# Editing a nanobody against dpoa decarboxylase

A single tyrosine provides the only aromatic ring in a largely helical patch of dpoa decarboxylase from Enterobacteriaceae, among aliphatic, polar and charged side chains. That patch is the site for this nanobody.

Target sequence, possibly one domain of the protein: MLKEDMFINNIHSRNQDRIHVKRVFDDISNKANRGCGLYYEIYQARLMRGIIEHTAKLKNSDANKLISYAASQGYEITEDRYNAAIKAEDECLAEITRAQ

Starting nanobody: EVQLVESGGGLVQPGGSLRLSCAASGRTDSIKTMAWFRQAPGQEREFVAGIYIVLGKTLYADSVRGRFTNSRDNSKNTLYLQMNSLRAEDTAVYYCAAANNFGFFRRKSTEAYDYWGQGTLVTVSS

Here is the predicted structure of the unmutated complex.
């Protein structure tokens, strides 16, 4: 398998290394994975929240690269997808609280 | 820092049209969302229209859908609101707002926005 993230980024930009996008995503994913236990809903919500929070720190060109990479990993960043993930987390946490 | 300056407000008859502009200056390359809010006398600010700059989506409040068009000039960091078929209930001060984050969960809420303009008055009256 050839390197997908190299061909997505245009080859003319030698000063922009989009390989860092995978590292950024993996760092956010590792942070989201800490403390989520066995609950995918919590992990997913924290991952998507982390991605969105990180893009606030980025110029829009770099934010677009991270969003595109996240979509390639199954985490399309849209309002509906994000809000559904947050709602699923909230419901999951409520169930955990009720179960004692 | 980001500065937002609205213009284009005025007096117009019902059924008329008006175009508002919001010029953004300063550190605009990190703005993820821009929006228009309005505030009628005695009311809270309400969401009118928004745009996700990186995602390229435009959004409208139900009360203005089909009558108002949100658009952006990429070269000038300027957001426009074309208002057609104006009604008396559209009378308000219109505010431009911007944020460095997407504000998904709270995009229609004023707390989602970091920067605000001074407002421009639109009066729809016969």
């Amino acid at each position: 398998m050839l390197k997908e993230d190299m061909f997505i980024n245009n080859i003319h930009s030698r000063n922009q290394d989009r390989i860092h996008v995978k590292r950024v995503f993996d760092d956010i994913s590792n942070k989201a994975n800490r403390g989520c236990g066995l609950y995918y809903e919590i992990y997913q919500a924290r991952l998507m929240r982390g991605i969105i929070e990180h893009t606030a720190k980025l110029k829009n060109s770099d934010a677009n690269k991270l969003i595109s990479y996240a979509a390639s990993q199954g985490y399309e960043i849209t309002e509906d997808r994000y809000n559904a993930a947050i709602k699923a987390e909230d419901e999951c946490l409520a169930e955990i609280t009720r179960a004692q | 820092e980001v500065q937002l300056v609205e213009s284009g407000g005025g007096l117009v008859q019902p059924g008329g049209s008006l175009r508002l502009s919001c010029a953004a200056s300063g550190r605009t390359d990190s703005i993820k969302t821009m929006a228009w809010f309005r505030q009628a006398p005695g009311q809270e600010r309400e969401f009118v229209a928004g745009i996700y700059i990186v995602l390229g989506k435009t959004l409208y409040a139900d009360s203005v859908r089909g009558r108002f068009t949100n658009s952006r000039d990429n070269s000038k960091n300027t957001l426009y609101l074309q208002m057609n078929s104006l009604r008396a209930e559209d009378t308000a001060v219109y505010y431009c707002a911007a944020a460095n984050n997407f504000g998904f969960f709270r995009r229609k809420s004023t707390e989602a926005y970091d920067y605000w303009g001074q407002g421009t008055l639109v009066t729809v009256s016969s």

Every structure and effect described here comes from computational prediction, and none is measured. Numbering is sequential along each chain and follows no antibody scheme.

In the starting model, Asp29, Ile31 and Lys32 of the binder's CDR1 loop hydrogen bond to target Asn60. In CDR2, Val54 rests against target Asn60 and Asn64, and Leu55 against Ile67. CDR3 sets Phe102 against target Ile52 and Ile67, lays Phe104 beside the tyrosine, Tyr82, and pairs Arg107 with target Glu79. Each mutant is made from, and compared with, the parent sequence, meaning the best design so far.

Mutant 1. From what the model says, F102T likely diminishes binding. In the parent sequence, binder Phe102 spans target Ile52 and Ile67, while with threonine the nanobody cannot be placed reliably. A small, polar side chain is probably a poor partner for these isoleucines, and Phe102 stays.

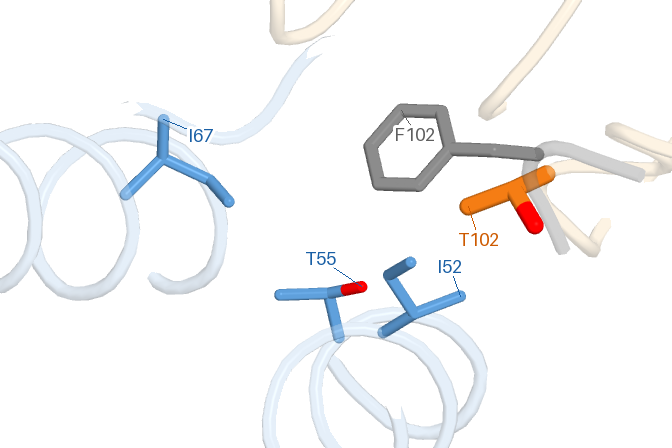
F102T beside target Ile52, Thr55 and Ile67, with the old side chain in gray, the new one in orange and target residues in blue. In every panel, a dashed line is a polar contact in that particular model; the text follows the consensus of the predictions, so the two can differ.

Mutant 2. Together, L59I and F104P compromise predicted affinity for the target. Binder Leu59 only grazes target Glu79, whereas Phe104 nestles among target Ile52, Ile77, Thr78, Glu79 and Tyr82. The mutant yields no dependable complex. Loss of the aromatic ring is the likelier cause, though the paired edits leave that open, and neither is kept.

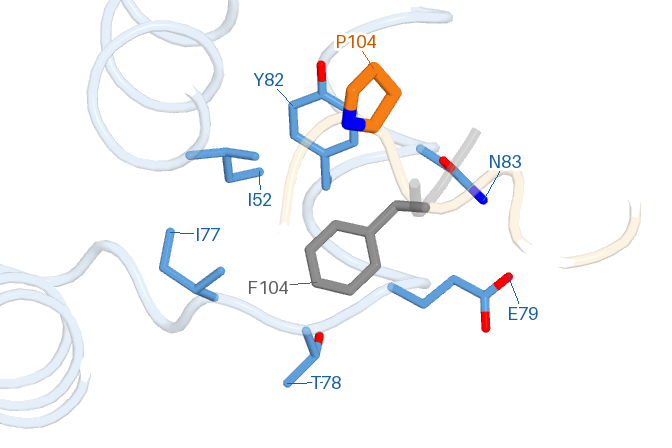
F104P overlaid on the parent pose, near target Ile52, Ile77, Glu79 and Tyr82.

Mutant 3. The computed outcome of S30I with G103I is improved engagement of the target. Binder Ile30 brushes target Leu58 and Asn60, much as serine does, and position 103 makes no lasting target contact with either residue. Elsewhere, binder Tyr52 now leans on target Glu79. The local contacts do not explain the gain or assign it to either edit. Both enter the parent sequence.

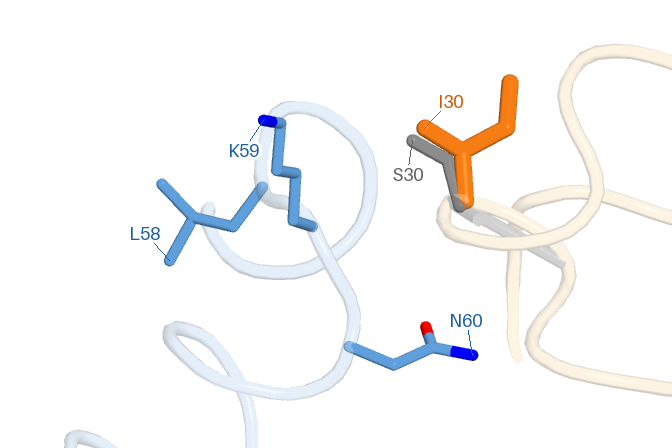
S30I beside target Leu58, Lys59 and Asn60.

Mutant 4. The F104H variant's engagement with the target is predicted to fade sharply. Binder Phe104 currently lies against target Ile52, Glu79 and Tyr82, and histidine leaves the docking uncertain. Imidazole is flat and aromatic too, but smaller and much more polar, which suggests that this surface needs hydrophobicity as well as shape. The edit is dropped.

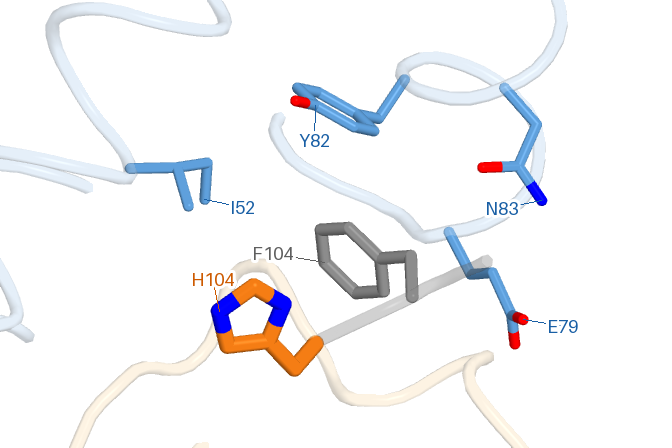
F104H superposed on the parent pose, with target Ile52, Glu79, Tyr82 and Asn83.

Mutant 5. According to the model, V54G likely weakens binding a great deal. Binder Val54 sits against target Asn60 and Asn64, about a helical turn apart, and no convincing arrangement emerges without it. Glycine removes the side chain and frees the backbone, so lost packing and a looser CDR2 may both contribute. Val54 is retained.

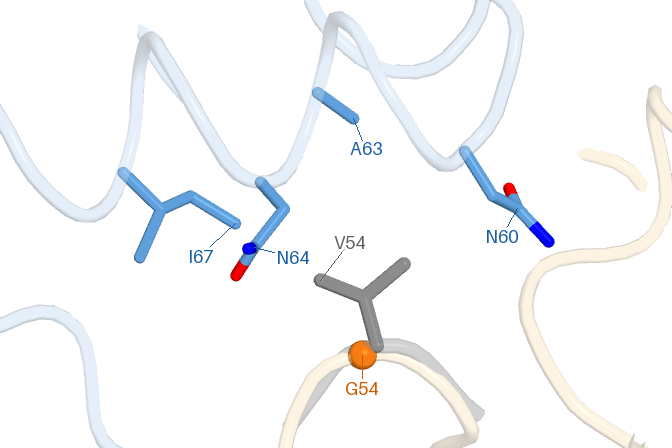
V54G laid onto the parent pose, facing target Asn60, Ala63, Asn64 and Ile67.

Mutant 6. The D29E and L59Y edits leave predicted affinity about where it is. Binder Glu29 preserves the aspartate's contact with target Lys59 and its main-chain hydrogen bond with Asn60, adding a further backbone-mediated bond to that asparagine. Binder Tyr59 gives up leucine's glancing contact with target Glu79. With no net advantage, the parent sequence stands.

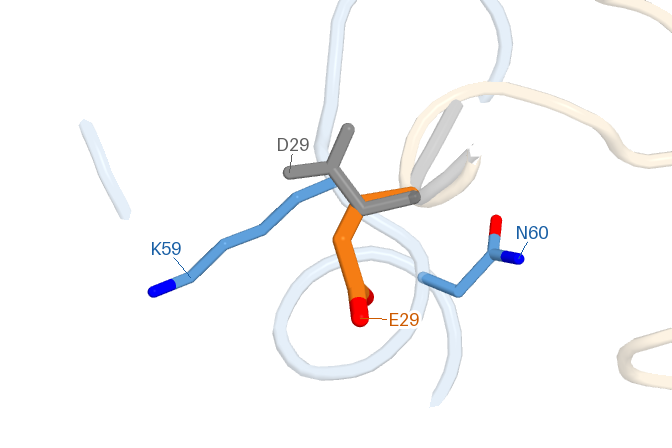
D29E next to target Lys59 and Asn60.

Mutant 7. For I31P with F102L, the modelled outcome is a large loss of engagement. In the parent sequence, the backbone of binder Ile31 hydrogen bonds to target Asn60, and Phe102 covers target Ile52 and Ile67. The mutant has no well-defined binding mode. Proline lacks an amide hydrogen and restricts the backbone, so it could disrupt CDR1, but this pair alone cannot separate the edits. Both are discarded.

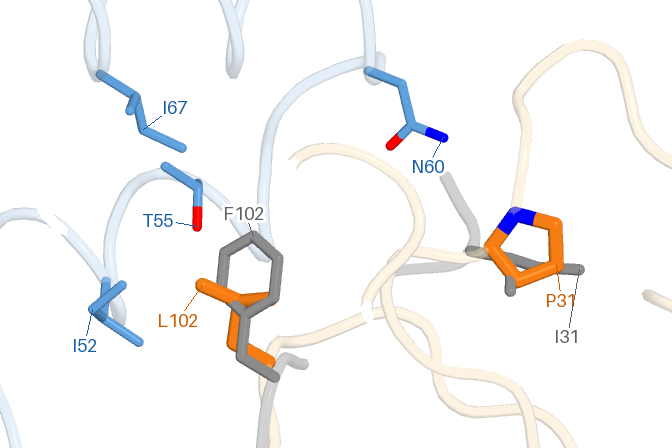
F102L and I31P overlaid on the parent pose, with target Ile52, Thr55, Asn60 and Ile67.

Mutant 8. The K32L variant's predicted engagement falls steeply. Binder Lys32 hydrogen bonds to the backbone of target Thr55 and Leu58 and also to Asn60, while lying along Thr55 and Asn60. With leucine, the model finds no trustworthy placement. An amino group on a long tether suits exposed carbonyls where a helix ends, and leucine presumably fails for lack of both reach and donors. Lys32 stays.

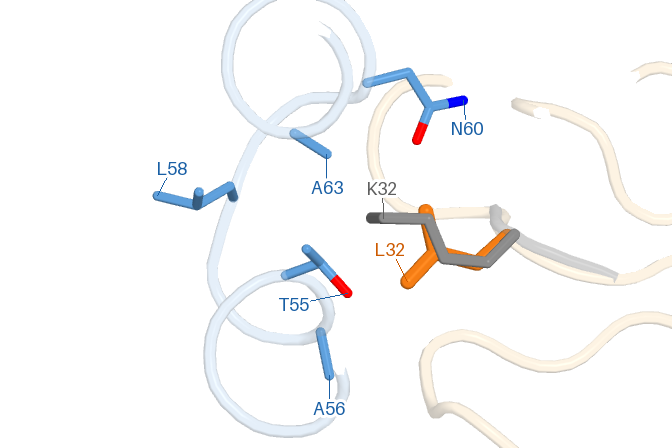
K32L superposed on the parent pose, among target Thr55, Leu58 and Asn60.

Mutant 9. From what the model says, F102L alone likely has no appreciable effect on binding. Binder Leu102 still meets target Ile52 but no longer packs against Ile67. A nonpolar side chain apparently suffices here without a ring, which points to proline as the main trouble in mutant 7. The parent sequence is unchanged.

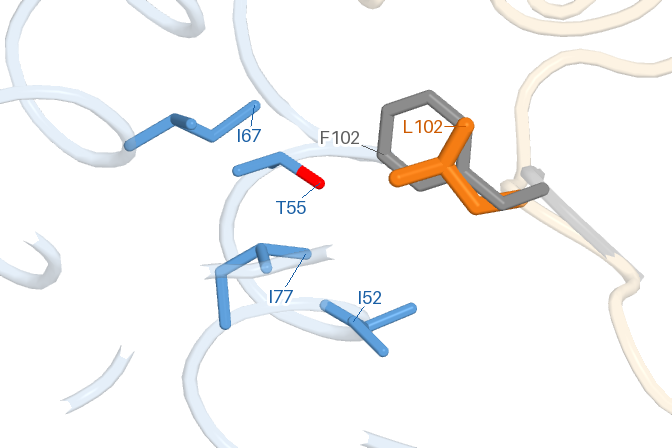
F102L near target Ile52, Thr55, Ile67 and Ile77.

Mutant 10. The V54E edit severely compromises computed affinity. Binder Val54 fits against target Asn60 and Asn64, whereas glutamate gives no credible complex. Its extra length and the cost of stripping water from a carboxylate are plausible causes. Taken with glycine, this suggests a need for a compact, nonpolar side chain, and valine remains.

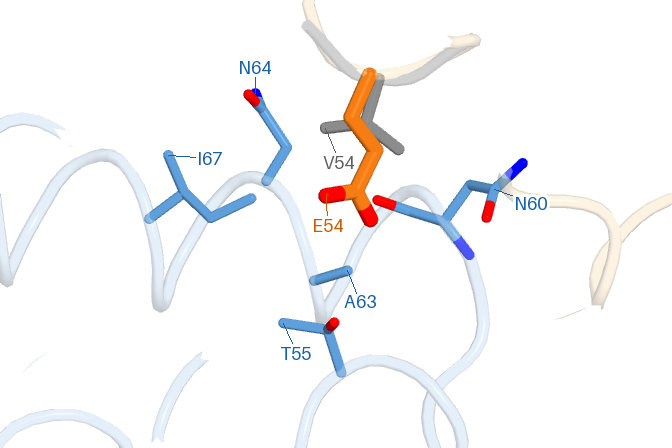
V54E laid onto the parent pose, near target Asn60, Ala63, Asn64 and Ile67.

Mutant 11. The predicted outcome of F104Y is a major loss of engagement. Only a hydroxyl is added to the binder ring that contacts target Ile52, Glu79 and Tyr82, yet the nanobody's position becomes uncertain. That hydroxyl may be crowded or lack a hydrogen-bond partner. As with histidine, polarity on this ring seems unwelcome, and the edit is left behind.

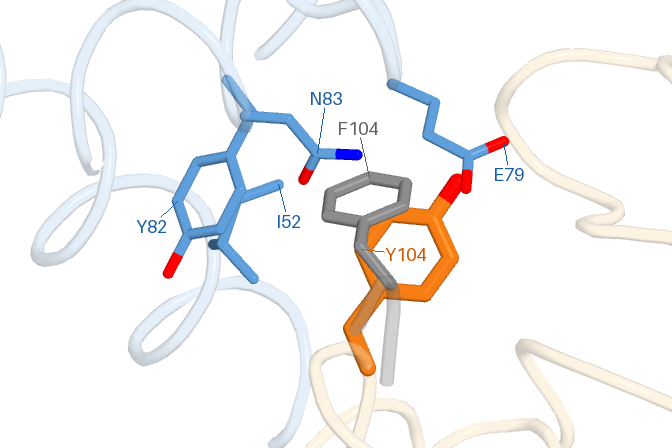
F104Y overlaid on the parent pose, beside target Ile52, Glu79, Tyr82 and Asn83.

Mutant 12. The I30Y variant's engagement with the target is expected to intensify greatly. Where binder Ile30 merely skims target Leu58 and Asn60, tyrosine lies across Lys57, Leu58 and Lys59. Lysines offer long hydrocarbon stems beneath their charges, and a broad ring probably covers this stretch in a way the shorter isoleucine cannot. Tyr30 joins the parent sequence.

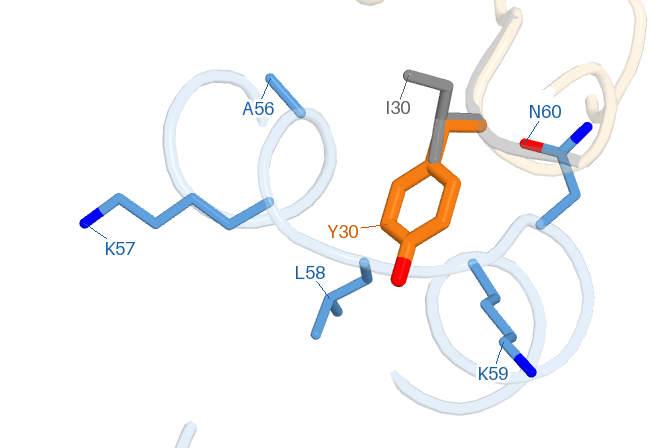
I30Y alongside target Lys57, Leu58, Lys59 and Asn60.

Mutant 13. By the model's account, Y30V with L55W likely diminishes binding markedly. Binder Val30 retains only light contact with target Leu58, Lys59 and Asn60. Binder Trp55 meets target Ile77 and Thr78 instead of leucine's partner, Ile67. Binder Phe104 also loses target Thr78, and binder Phe105 loses Tyr82. Reduced CDR1 coverage and an indole jostling CDR3 could each do harm, and neither edit is carried forward.

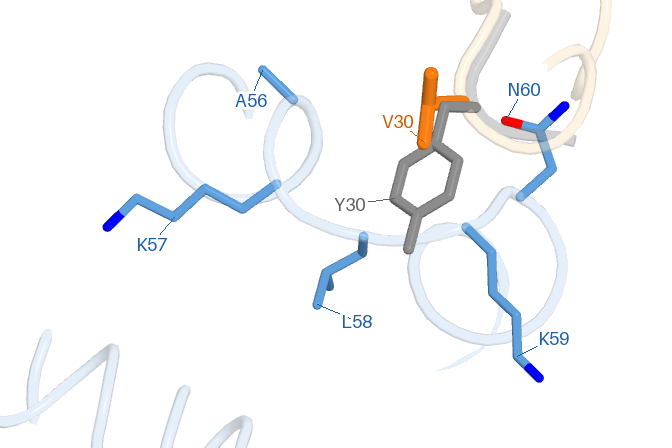
Y30V alongside target Lys57, Leu58, Lys59 and Asn60.

Mutant 14. The F105G edit boosts predicted affinity for the target. Binder Phe105 rests on target Tyr82, and glycine trades that contact for a backbone hydrogen bond to target Glu79. Its conformational freedom may let CDR3 bring the main chain closer to the acid, an exchange apparently worth more than the ring. Gly105 is adopted.

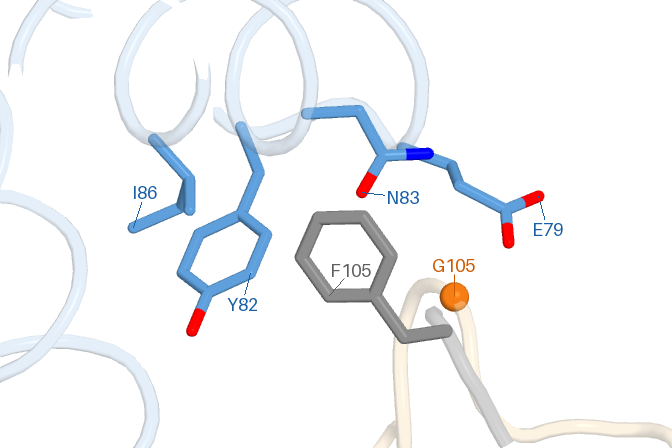
F105G near target Glu79, Tyr82, Asn83 and Ile86.

Mutant 15. The modelled outcome of F104P on its own is a loss of engagement. Binder Pro104 keeps contact with target Ile52 and Tyr82 but gives up Ile77, Thr78 and Glu79, and binder Tyr52 loses its hydrogen bond to Glu79. Proline is nonpolar but seems too small to fill the space, and it may also reshape the loop. Phe104 is kept.

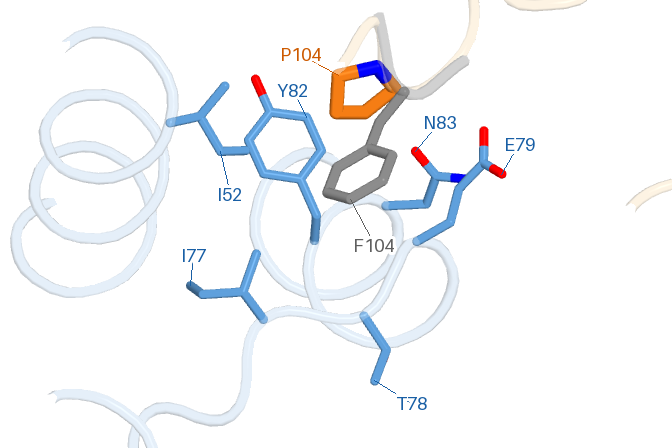
F104P among target Ile52, Ile77, Thr78, Glu79 and Tyr82.

Mutant 16. With L55K and N100D, computed engagement fades drastically. Binder Leu55 covers target Ile67, whereas lysine finds no stable partner. Binder position 100 stays peripheral, grazing target Ala56 as asparagine and Thr55 as well as aspartate. Uncovering Ile67 is a reasonable explanation, although the new acid could carry its own penalty. The parent sequence takes neither edit.

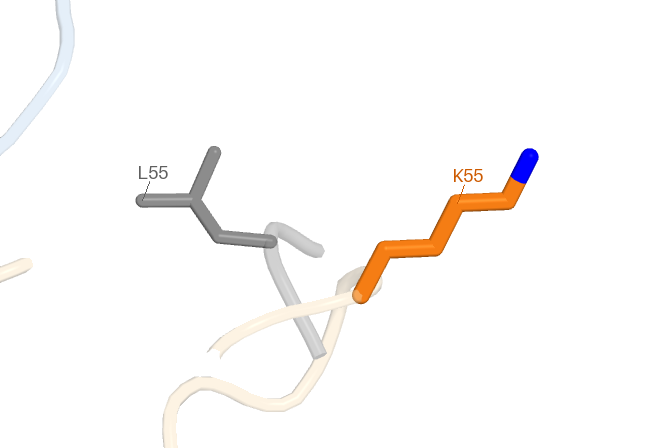
L55K with the parent binder laid onto the new pose, and no target residue near enough to draw.

Mutant 17. From what the model says, N101Q with F102I likely enhances binding. Binder Gln101, a methylene longer than asparagine, keeps target Ala56 and also reaches Ile52. Binder Ile102 only brushes target Ile52, Thr55 and Ile67, giving up phenylalanine's closer packing. Glutamine may be taking over some coverage of Ile52, but the gain belongs to the pair, and both are carried forward.

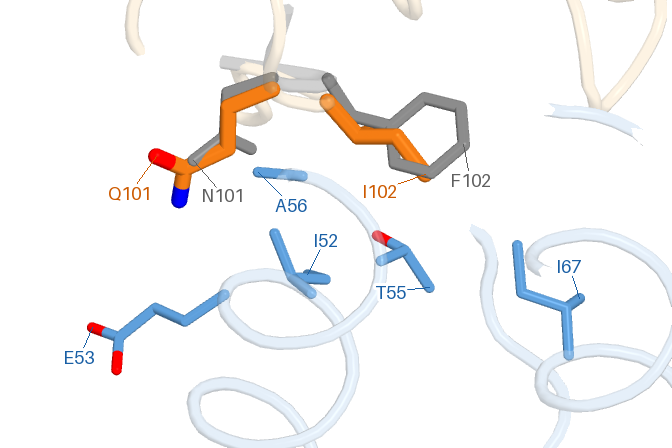
N101Q and F102I with target Ile52, Thr55, Ala56 and Ile67.

Mutant 18. The D29Q and F104M edits compromise expected affinity. Binder Gln29 maintains the packing on target Lys59 and the main-chain bond with Asn60, but loses the salt bridge that Asp29 now makes to Lys59. Binder Met104 touches the same target residues as phenylalanine, while binder Gln101 slips off target Ile52. The missing charge, the more flexible side chain at 104, or both could be responsible. Neither edit is kept.

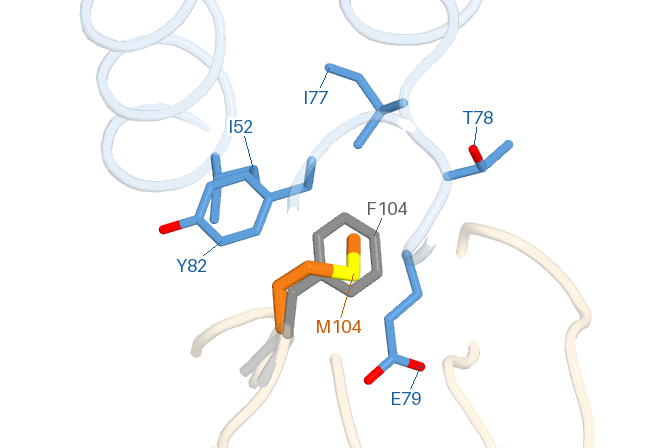
F104M among target Ile52, Ile77, Thr78, Glu79 and Tyr82.

The best design overall is mutant 17, which differs from the start by S30Y, N101Q, F102I, G103I and F105G. Its interface is modelled with confidence, and its predicted binding is far better than that of the starting nanobody.

Final sequence: EVQLVESGGGLVQPGGSLRLSCAASGRTDYIKTMAWFRQAPGQEREFVAGIYIVLGKTLYADSVRGRFTNSRDNSKNTLYLQMNSLRAEDTAVYYCAAANQIIFGRRKSTEAYDYWGQGTLVTVSS

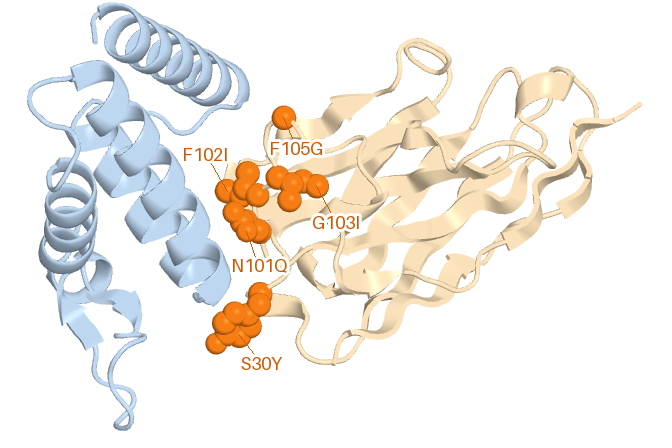
The final complex, with the target in pale blue, the binder in pale orange and side chains that differ from the start as orange spheres.

The predictions favor a binder that combines specific polar contacts around target Asn60 and Glu79 with well-fitted nonpolar packing. In CDR1, that means a broad tyrosine ring at 30 over target Lys57 to Lys59, a backbone at 31 able to bond to Asn60, and lysine at 32 to reach the target's main chain. Either acid appears acceptable at binder position 29. In CDR2, they favor compact, hydrophobic Val54 and Leu55 against the target helix bearing Asn64 and Ile67.

In CDR3, phenylalanine is preferred at 104, between target Ile52 and Tyr82, over every replacement tried. Glycine at 105 joins binder Tyr52 and the salt-bridging Arg107 around target Glu79. Binder position 102 is more forgiving if it stays hydrophobic, accepting leucine or, alongside Gln101, isoleucine.

The predictions argue against polar rings or proline at binder position 104, threonine at 102, glycine or glutamate at 54, leucine at 32 and probably proline at 31. Tryptophan or lysine at 55 is also suspect, although each appears only alongside another edit.